# Mutating a nanobody against ribosomal protein eL33

The target was large ribosomal subunit protein eL33 from Candidatus Bathyarchaeota archaeon, possibly a single domain of it.

Target: MVKEKTEGLTYATVINFRIGLKTQKNNELLLKIPNIEDSSRAAGYIGKKVVCLLGSKKIHGKIVDVHGKNGVVRARFKKGLPGDVVGTKVLVF

Starting nanobody, numbered sequentially: QVQLQESGGGLVQAGGSLRLSCAASGRTFNIVAMGWFRQAPGTEREFVAAILRIDGEPYYADSVKGRFTISIDKAKNTVYLQMNSLKPEDTAVYYCAAADQPNRYEMTFYWGQGTQVTVSS

Here is the predicted structure of the unmutated complex.
Amino acid sequence: MVKEKTEGLTYATVINFRIGLKTQKNNELLLKIPNIEDSSRAAGYIGKKVVCLLGSKKIHGKIVDVHGKNGVVRARFKKGLPGDVVGTKVLVF
Amino acid sequence: QVQLQESGGGLVQAGGSLRLSCAASGRTFNIVAMGWFRQAPGTEREFVAAILRIDGEPYYADSVKGRFTISIDKAKNTVYLQMNSLKPEDTAVYYCAAADQPNRYEMTFYWGQGTQVTVSS
């Protein structure tokens, strides 16, 4: 029996912009969540909200998919994010 | 560094209400969010609600939407949880949490010691 653990307030670290075959998507980021190391556990985060706080601004997003097999997730934000966002901690709800 | 002190827990009959408070004190850097988790015996800690300090935007677990309301007093770094229409299933130790983000690359969570909420049938 597989139990999915629903976690509320936690953080993720931005590891890169999503890079597709044709173009970089400035509003889609790859995120790493602490202690999540496989795609099965990462899938439990699909649908969770994310918030990136940049000074006084906030940018909302959502985890939309897993990325690869090592626990990385892909999040889609409502706005494009600045190029220096890598390494930023974001809130996950 | 940051200390969180919960208050307002207690015993209440089903259908009743309680209001929890949590004040942050000590050396603070930049609290960006505060919230509540709960844990009943034999279970894992469960998210209840959180609120962004910058503008008061709230987030709720599905199990409490419509019954619980979170609010924040930014000047006092104090978060409140108004709990209405309480059910025995809400019985738990409620923990306050705060997210401190002194810069975009660092985030630390702080936790309170918990306050017991018991809802009797």
């Amino acid at each position: 029996m597989v139990k999915e653990k629903t976690e509320g307030l936690t953080y993720a670290t931005v590891i890169n912009f999503r890079i597709g075959l044709k173009t970089q998507k400035n509003n889609e980021l790859l995120l790493k969540i602490p202690n999540i190391e496989d795609s099965s556990r990462a899938a439990g985060y699909i649908g969770k909200k994310v918030v990136c706080l940049l000074g006084s601004k906030k940018i909302h997003g959502k985890i939309v998919d897993v990325h690869g097999k090592n626990g990385v997730v892909r999040a889609r934000f409502k706005k494009g994010l600045p190029g220096d966002v890598v390494g930023t901690k974001v809130l996950v709800f | 560094q940051v200390q969180l002190q919960e208050s307002g827990g207690g015993l209440v009959q089903a259908g009743g209400s309680l209001r929890l408070s949590c004040a942050a004190s000590g050396r603070t850097f930049n609290i960006v969010a505060m919230g509540w988790f709960r844990q009943a015996p034999g279970t894992e800690r469960e998210f209840v609600a959180a609120i962004l300090r910058i503008d008061g935007e709230p987030y709720y677990a599905d199990s409490v939407k419509g019954r619980f309301t979170i609010s924040i007093d930014k000047a006092k770094n104090t978060v409140y949880l108004q709990m209405n229409s309480l059910k025995p299933e809400d019985t738990a130790v409620y923990y306050c949490a705060a997210a401190d983000q002194p810069n975009r690359y660092e985030m630390t969570f702080y936790w309170g010691q918990g306050t017991q909420v018991t809802v009797s049938s």

All structures and binding effects below were predicted by computer, not measured.

## Mutant 1: A50L + E57A + Y105Q

In the nanobody's CDR2, A50 touched target F93, while E57 salt-bridged target K58 and hydrogen-bonded to H60. In CDR3, Y105 lay against target G87 and T88. Predicted affinity rose, and this mutant became the running best.

L50 still met F93, A57 gave up the polar bonds, and Q105 kept only a backbone hydrogen bond to target K89. Nanobody Y59 gained target H60, and W111 gained target L9. Leucine may have covered F93 better, though no mutation was isolated.

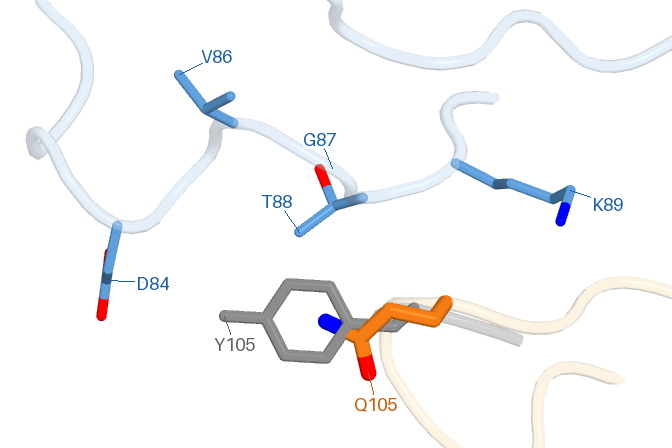
Y105Q near target G87, T88 and K89, with the old side chain gray, the new one orange and target residues blue. The close-ups each come from a single predicted structure, whose polar contacts are dashed; the text follows the consensus of the predictions, so the two can differ.

## Mutant 2: L52Y + Q101L

L52 (CDR2) rested on target V51 and K58, and Q101 (CDR3) hydrogen-bonded to the target's K89 backbone. The mutant fell far behind the running best in the prediction.

Both new side chains met target L53, but the V51 contact and the hydrogen bond disappeared. Leucine's side chain cannot hydrogen-bond, and tyrosine's hydroxyl may have suited this greasy patch poorly.

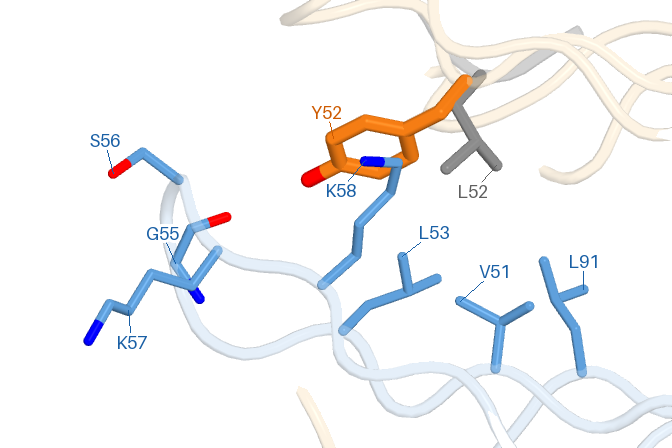
L52Y beside target V51, L53 and K58.

## Mutant 3: L50A + Q105Y

These reversions replaced L50, on target F93, and Q105, backbone-bonded to target K89. Predicted affinity was much lower.

A50 still touched F93 and Y105 regained target G87, but nanobody W111 lost target L9. Only E57A remained from mutant 1, so that earlier gain apparently needed L50, Q105 or both.

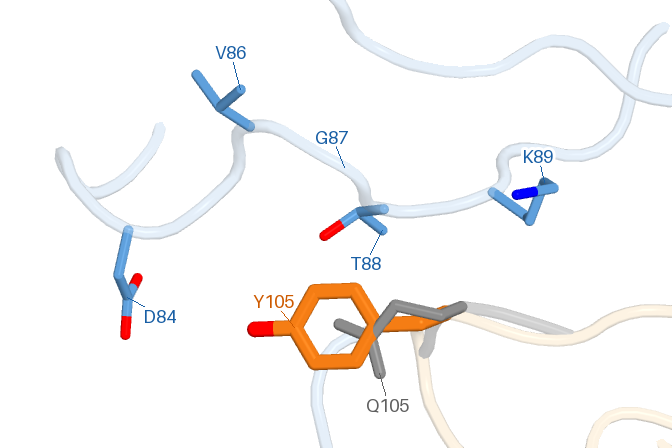
Q105Y beside target G87, T88 and K89.

## Mutant 4: L50A + E106S + F109D

L50 contacted target F93. In CDR3, E106 grazed target K89 and F109 covered target L9, T10, Y11 and L91. This combination underperformed in silico.

D109 hydrogen-bonded to T10 but lost L91, and nanobody K65 came near the like-charged target K49. The new bonds probably did not repay placing a charge on a largely hydrophobic surface.

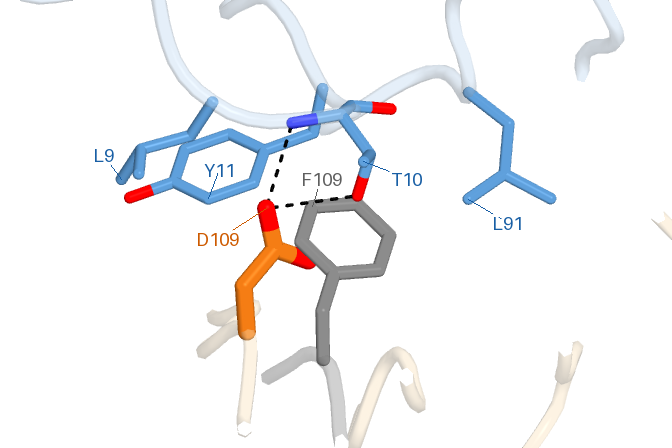
F109D with target L9, T10, Y11 and L91.

## Mutant 5: L50I + F109M

Again the mutations replaced L50, against target F93, and F109, spanning target L9 to Y11 and L91. Predicted affinity was essentially unchanged, so mutant 1 remained the running best.

I50 touched both F93 and L9, while M109 kept all of the ring's partners except L91. Both sites stayed hydrophobic, which likely explained the tolerance.

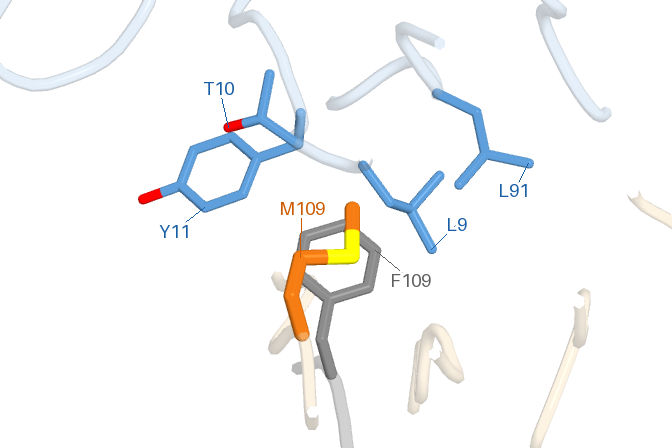
F109M with target L9, T10, Y11 and L91.

## Mutant 6: A33D + R104H + F109I

A33 (CDR1) brushed target L91, which F109 also contacted. R104 (CDR3) salt-bridged target D84 and lay along L54 and T88. The mutant was a far poorer predicted binder.

It could not be placed reliably on the target, so its contacts offered no explanation. A charge near L91, or histidine's shorter reach toward D84, might have contributed.

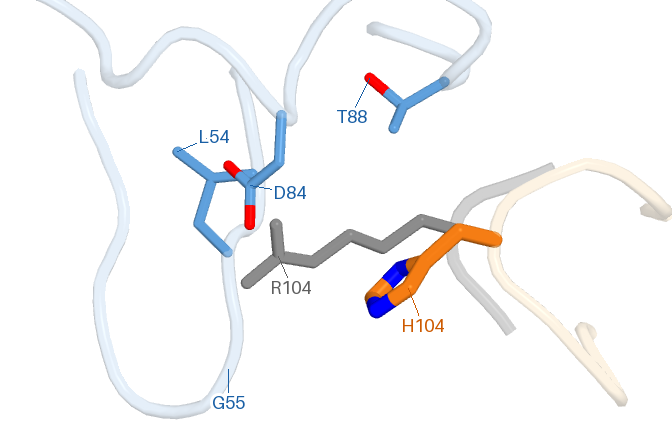
R104H near target L54, D84 and T88.

## Mutant 7: L52N + A57E + Y59N

In CDR2, L52 met target V51 and K58, and A57 skimmed K58. Y59 lay on target V51, H60 and F93, hydrogen-bonding to H60. Predicted affinity fell sharply.

N52 and E57 made only glancing contacts, and N59 kept just F93. Small polar side chains probably left the hydrophobic surface around V51 uncovered.

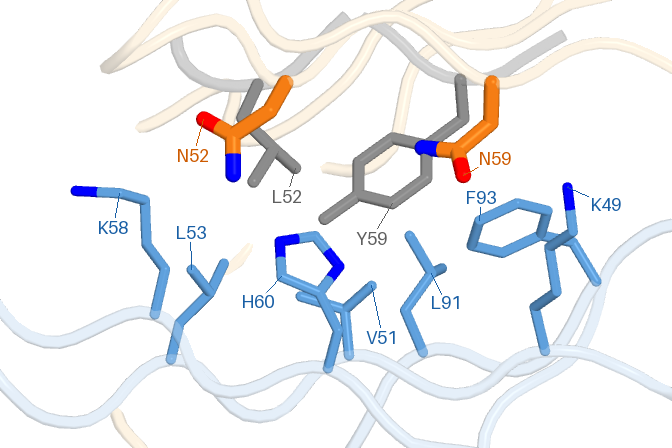
Y59N and L52N near target V51, K58, H60 and F93.

## Mutant 8: D55Q + M107W

D55 (CDR2) salt-bridged target K58, and M107 (CDR3) sat against target K89 and L91. The mutant came out about level in the prediction and was not kept.

Q55 hydrogen-bonded to the target backbone at G55 and K57, and W107 added target Y11 and L53. These gains may have offset losing the salt bridge and the hydrogen bonds from nanobody Y59 and Q101.

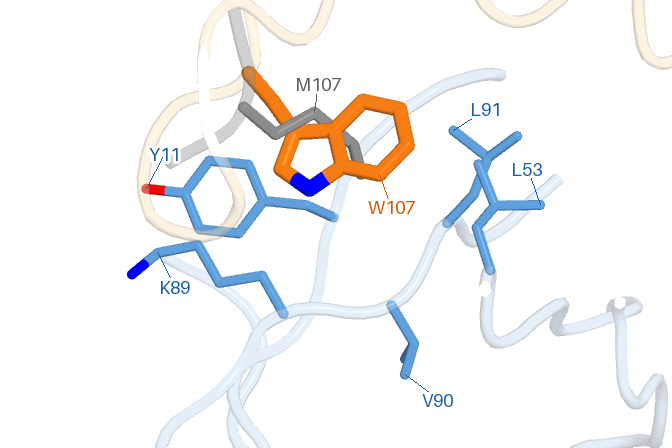
M107W among target Y11, L53, K89 and L91.

## Mutant 9: I54W + A57V

Nanobody I54 (CDR2) leaned on target S56, and A57 lightly touched target K58. Predicted affinity was lower.

W54 met K58 instead of S56, and V57 found no lasting partner. The extra bulk seemingly bought little beside this polar target loop.

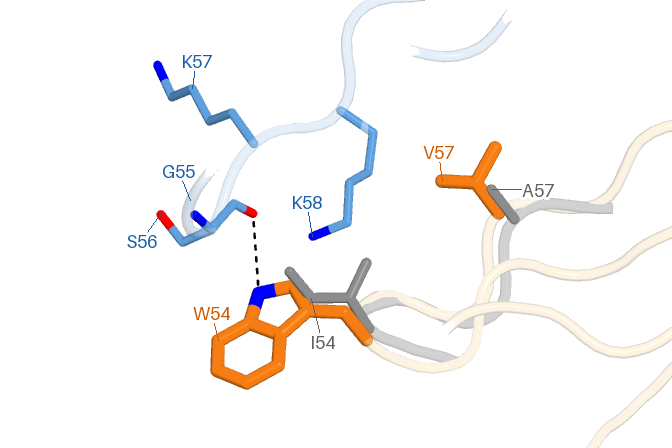
I54W and A57V near target S56 and K58.

## Mutant 10: L50F + A57E + M107L

L50 touched target F93, A57 grazed target K58, and M107 contacted target K89 and L91. The mutant underperformed by a wide margin in silico.

E57 recovered its bonds to K58 and H60, and L107 added target Y11. However, F50 made no stable contact, and the contacts that nanobody Y59 and W111 had gained in mutant 1 vanished. A ring may have been too bulky at position 50.

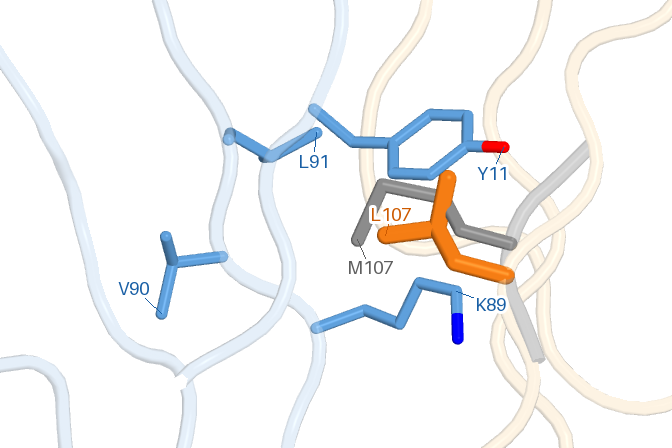
M107L beside target Y11, K89 and L91.

## Mutant 11: L52E + D55Y + F109Q

L52 lay on target V51 and K58, D55 paired with K58, and F109 covered target L9 to Y11 and L91. The mutant came out behind in the prediction.

E52 traded V51 for target L53, Y55 touched K58 without a salt bridge, and Q109 lost L91. Polar residues at the hydrophobic sites were a plausible cause.

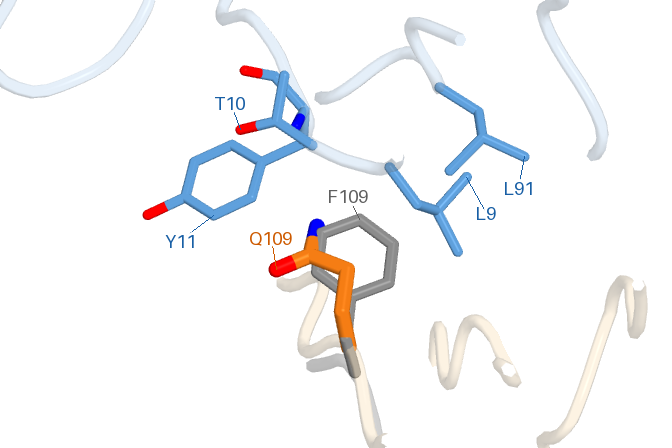
F109Q with target L9, T10, Y11 and L91.

## Mutant 12: L50K + D55Y + Y59F

L50 contacted target F93, D55 salt-bridged target K58, and Y59 spanned target V51, H60 and F93. Predicted affinity fell steeply.

K50 and Y55 hydrogen-bonded to the target backbone at G8 and S56 respectively, but the salt bridge broke and F59 retained only F93. Lysine's charge beside F93 may have disturbed the fit.

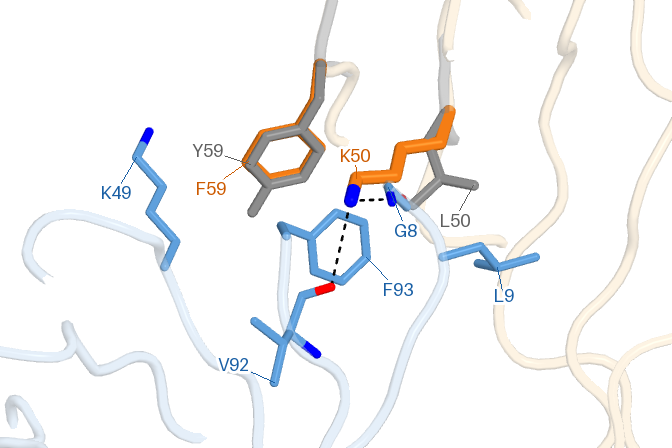
Y59F and L50K near target G8, K49 and F93, with the old binder overlaid on the new pose.

## Mutant 13: L52P + D55Q + A97Y

L52 rested on target V51 and K58, D55 paired with K58, and A97 (CDR3) brushed target L9. This was a poorer predicted binder.

Y97 settled against L9, but P52 touched only target L53 and Q55 lacked a steady partner. Proline may have reshaped CDR2, since nanobody I54 and Y59 also lost contacts.

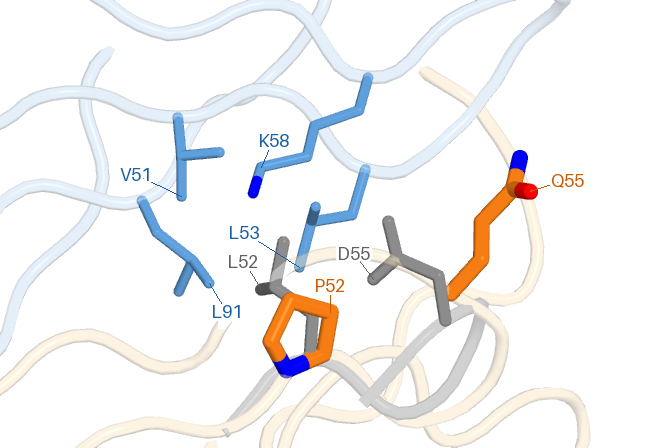
L52P and D55Q near target V51, L53 and K58.

## Mutant 14: L52W + R104Q + E106S

L52 met target V51 and K58, R104 salt-bridged target D84, and E106 skimmed target K89. Predicted affinity fell.

W52 added target L53 and L91, and S106 stayed peripheral. Q104 kept the backbone pairing with K89 and hydrogen-bonded to the L53 backbone. Its lost salt bridge, or crowding by tryptophan, could have outweighed the additions.

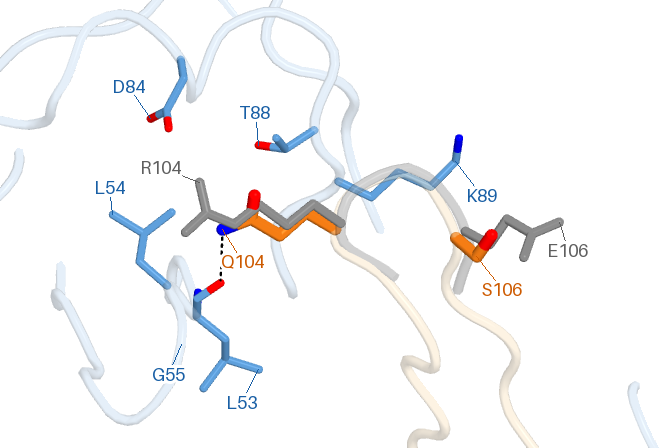
R104Q and E106S near target L53, D84, T88 and K89.

## Mutant 15: L52W + D55Q + A97V

L52 and D55 both engaged target K58, L52 also met target V51, and A97 grazed target L9. The mutant finished far behind in the prediction.

W52 added target L53 and V97 contacted L9, but Q55 left K58. Nanobody V32, L50 and I54 lost target L53, F93 and S56 respectively, suggesting that tryptophan displaced its neighbours.

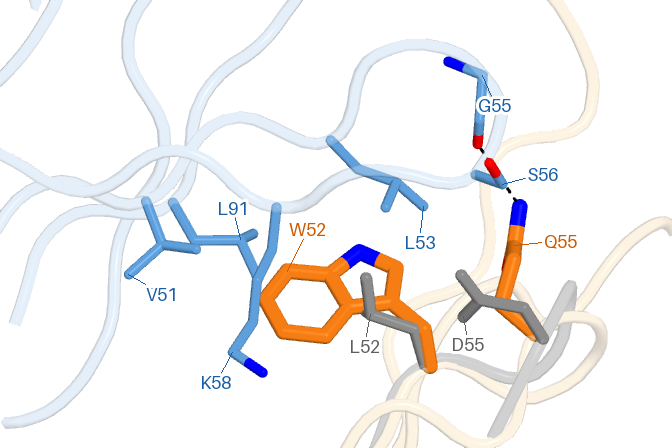
L52W and D55Q near target V51, L53, S56 and K58, with the old binder overlaid on the new pose.

## Mutant 16: L52F + Y59F

L52 touched target V51 and K58, while Y59 lay across target V51, H60 and F93 and hydrogen-bonded to H60. The mutant outperformed the running best in silico and replaced it.

F52 added target L53, L91 and F93, while F59 lost the hydrogen bond but gained target K49. Phenylalanine at 52 probably filled the hydrophobic patch without tyrosine's hydroxyl or tryptophan's bulk, although neither mutation was tested alone.

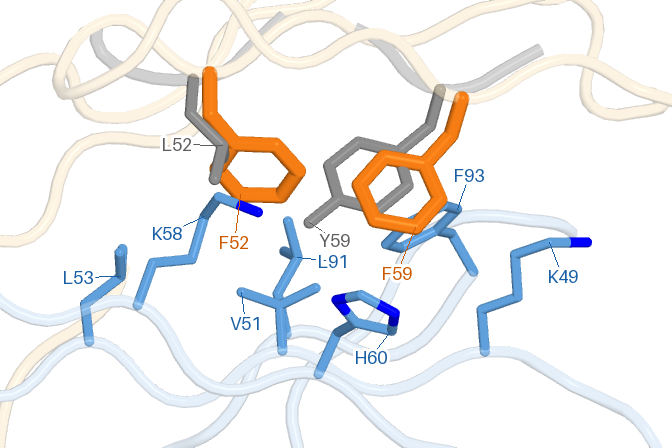
Y59F and L52F among target K49, V51, L53, H60, L91 and F93.

## The resulting design

Mutant 16 was the overall best, carrying A50L + L52F + E57A + Y59F + Y105Q. Its predicted affinity was higher than the starting nanobody's, and its interface was modelled with confidence.

Final sequence: QVQLQESGGGLVQAGGSLRLSCAASGRTFNIVAMGWFRQAPGTEREFVALIFRIDGAPFYADSVKGRFTISIDKAKNTVYLQMNSLKPEDTAVYYCAAADQPNRQEMTFYWGQGTQVTVSS

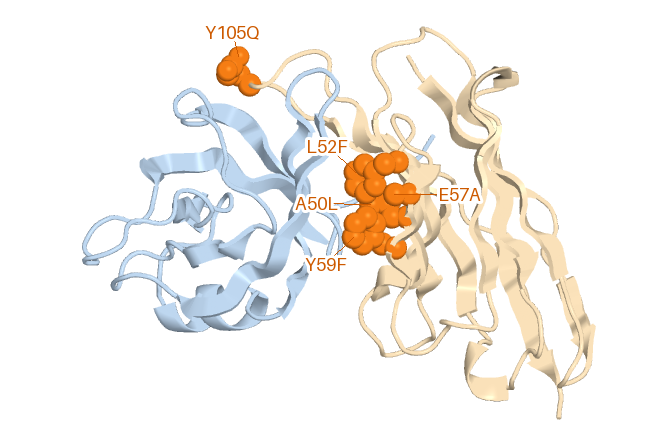
The final complex, with the target pale blue, the binder pale orange and side chains differing from the start as orange spheres.

## What the predictions favored

The predictions favored hydrophobic cover of the target strands bearing V51, L53, L91 and F93, supplied by nanobody L50, F52 and F59. Nanobody M107 and F109 extended that cover toward target L9 and Y11. Isoleucine at 50 with methionine at 109 was tolerated.

Around this core, the best design kept salt bridges from nanobody D55 to target K58 and from R104 to target D84. Nanobody Q101, R104 and Q105 hydrogen-bonded to target K89.

Mutants fared worse when they carried charged or polar residues at nanobody positions 50, 52 or 109, alanine or phenylalanine at 50, proline or tryptophan at 52, or a replacement for R104. Because mutations always came in groups, these preferences remained inferences.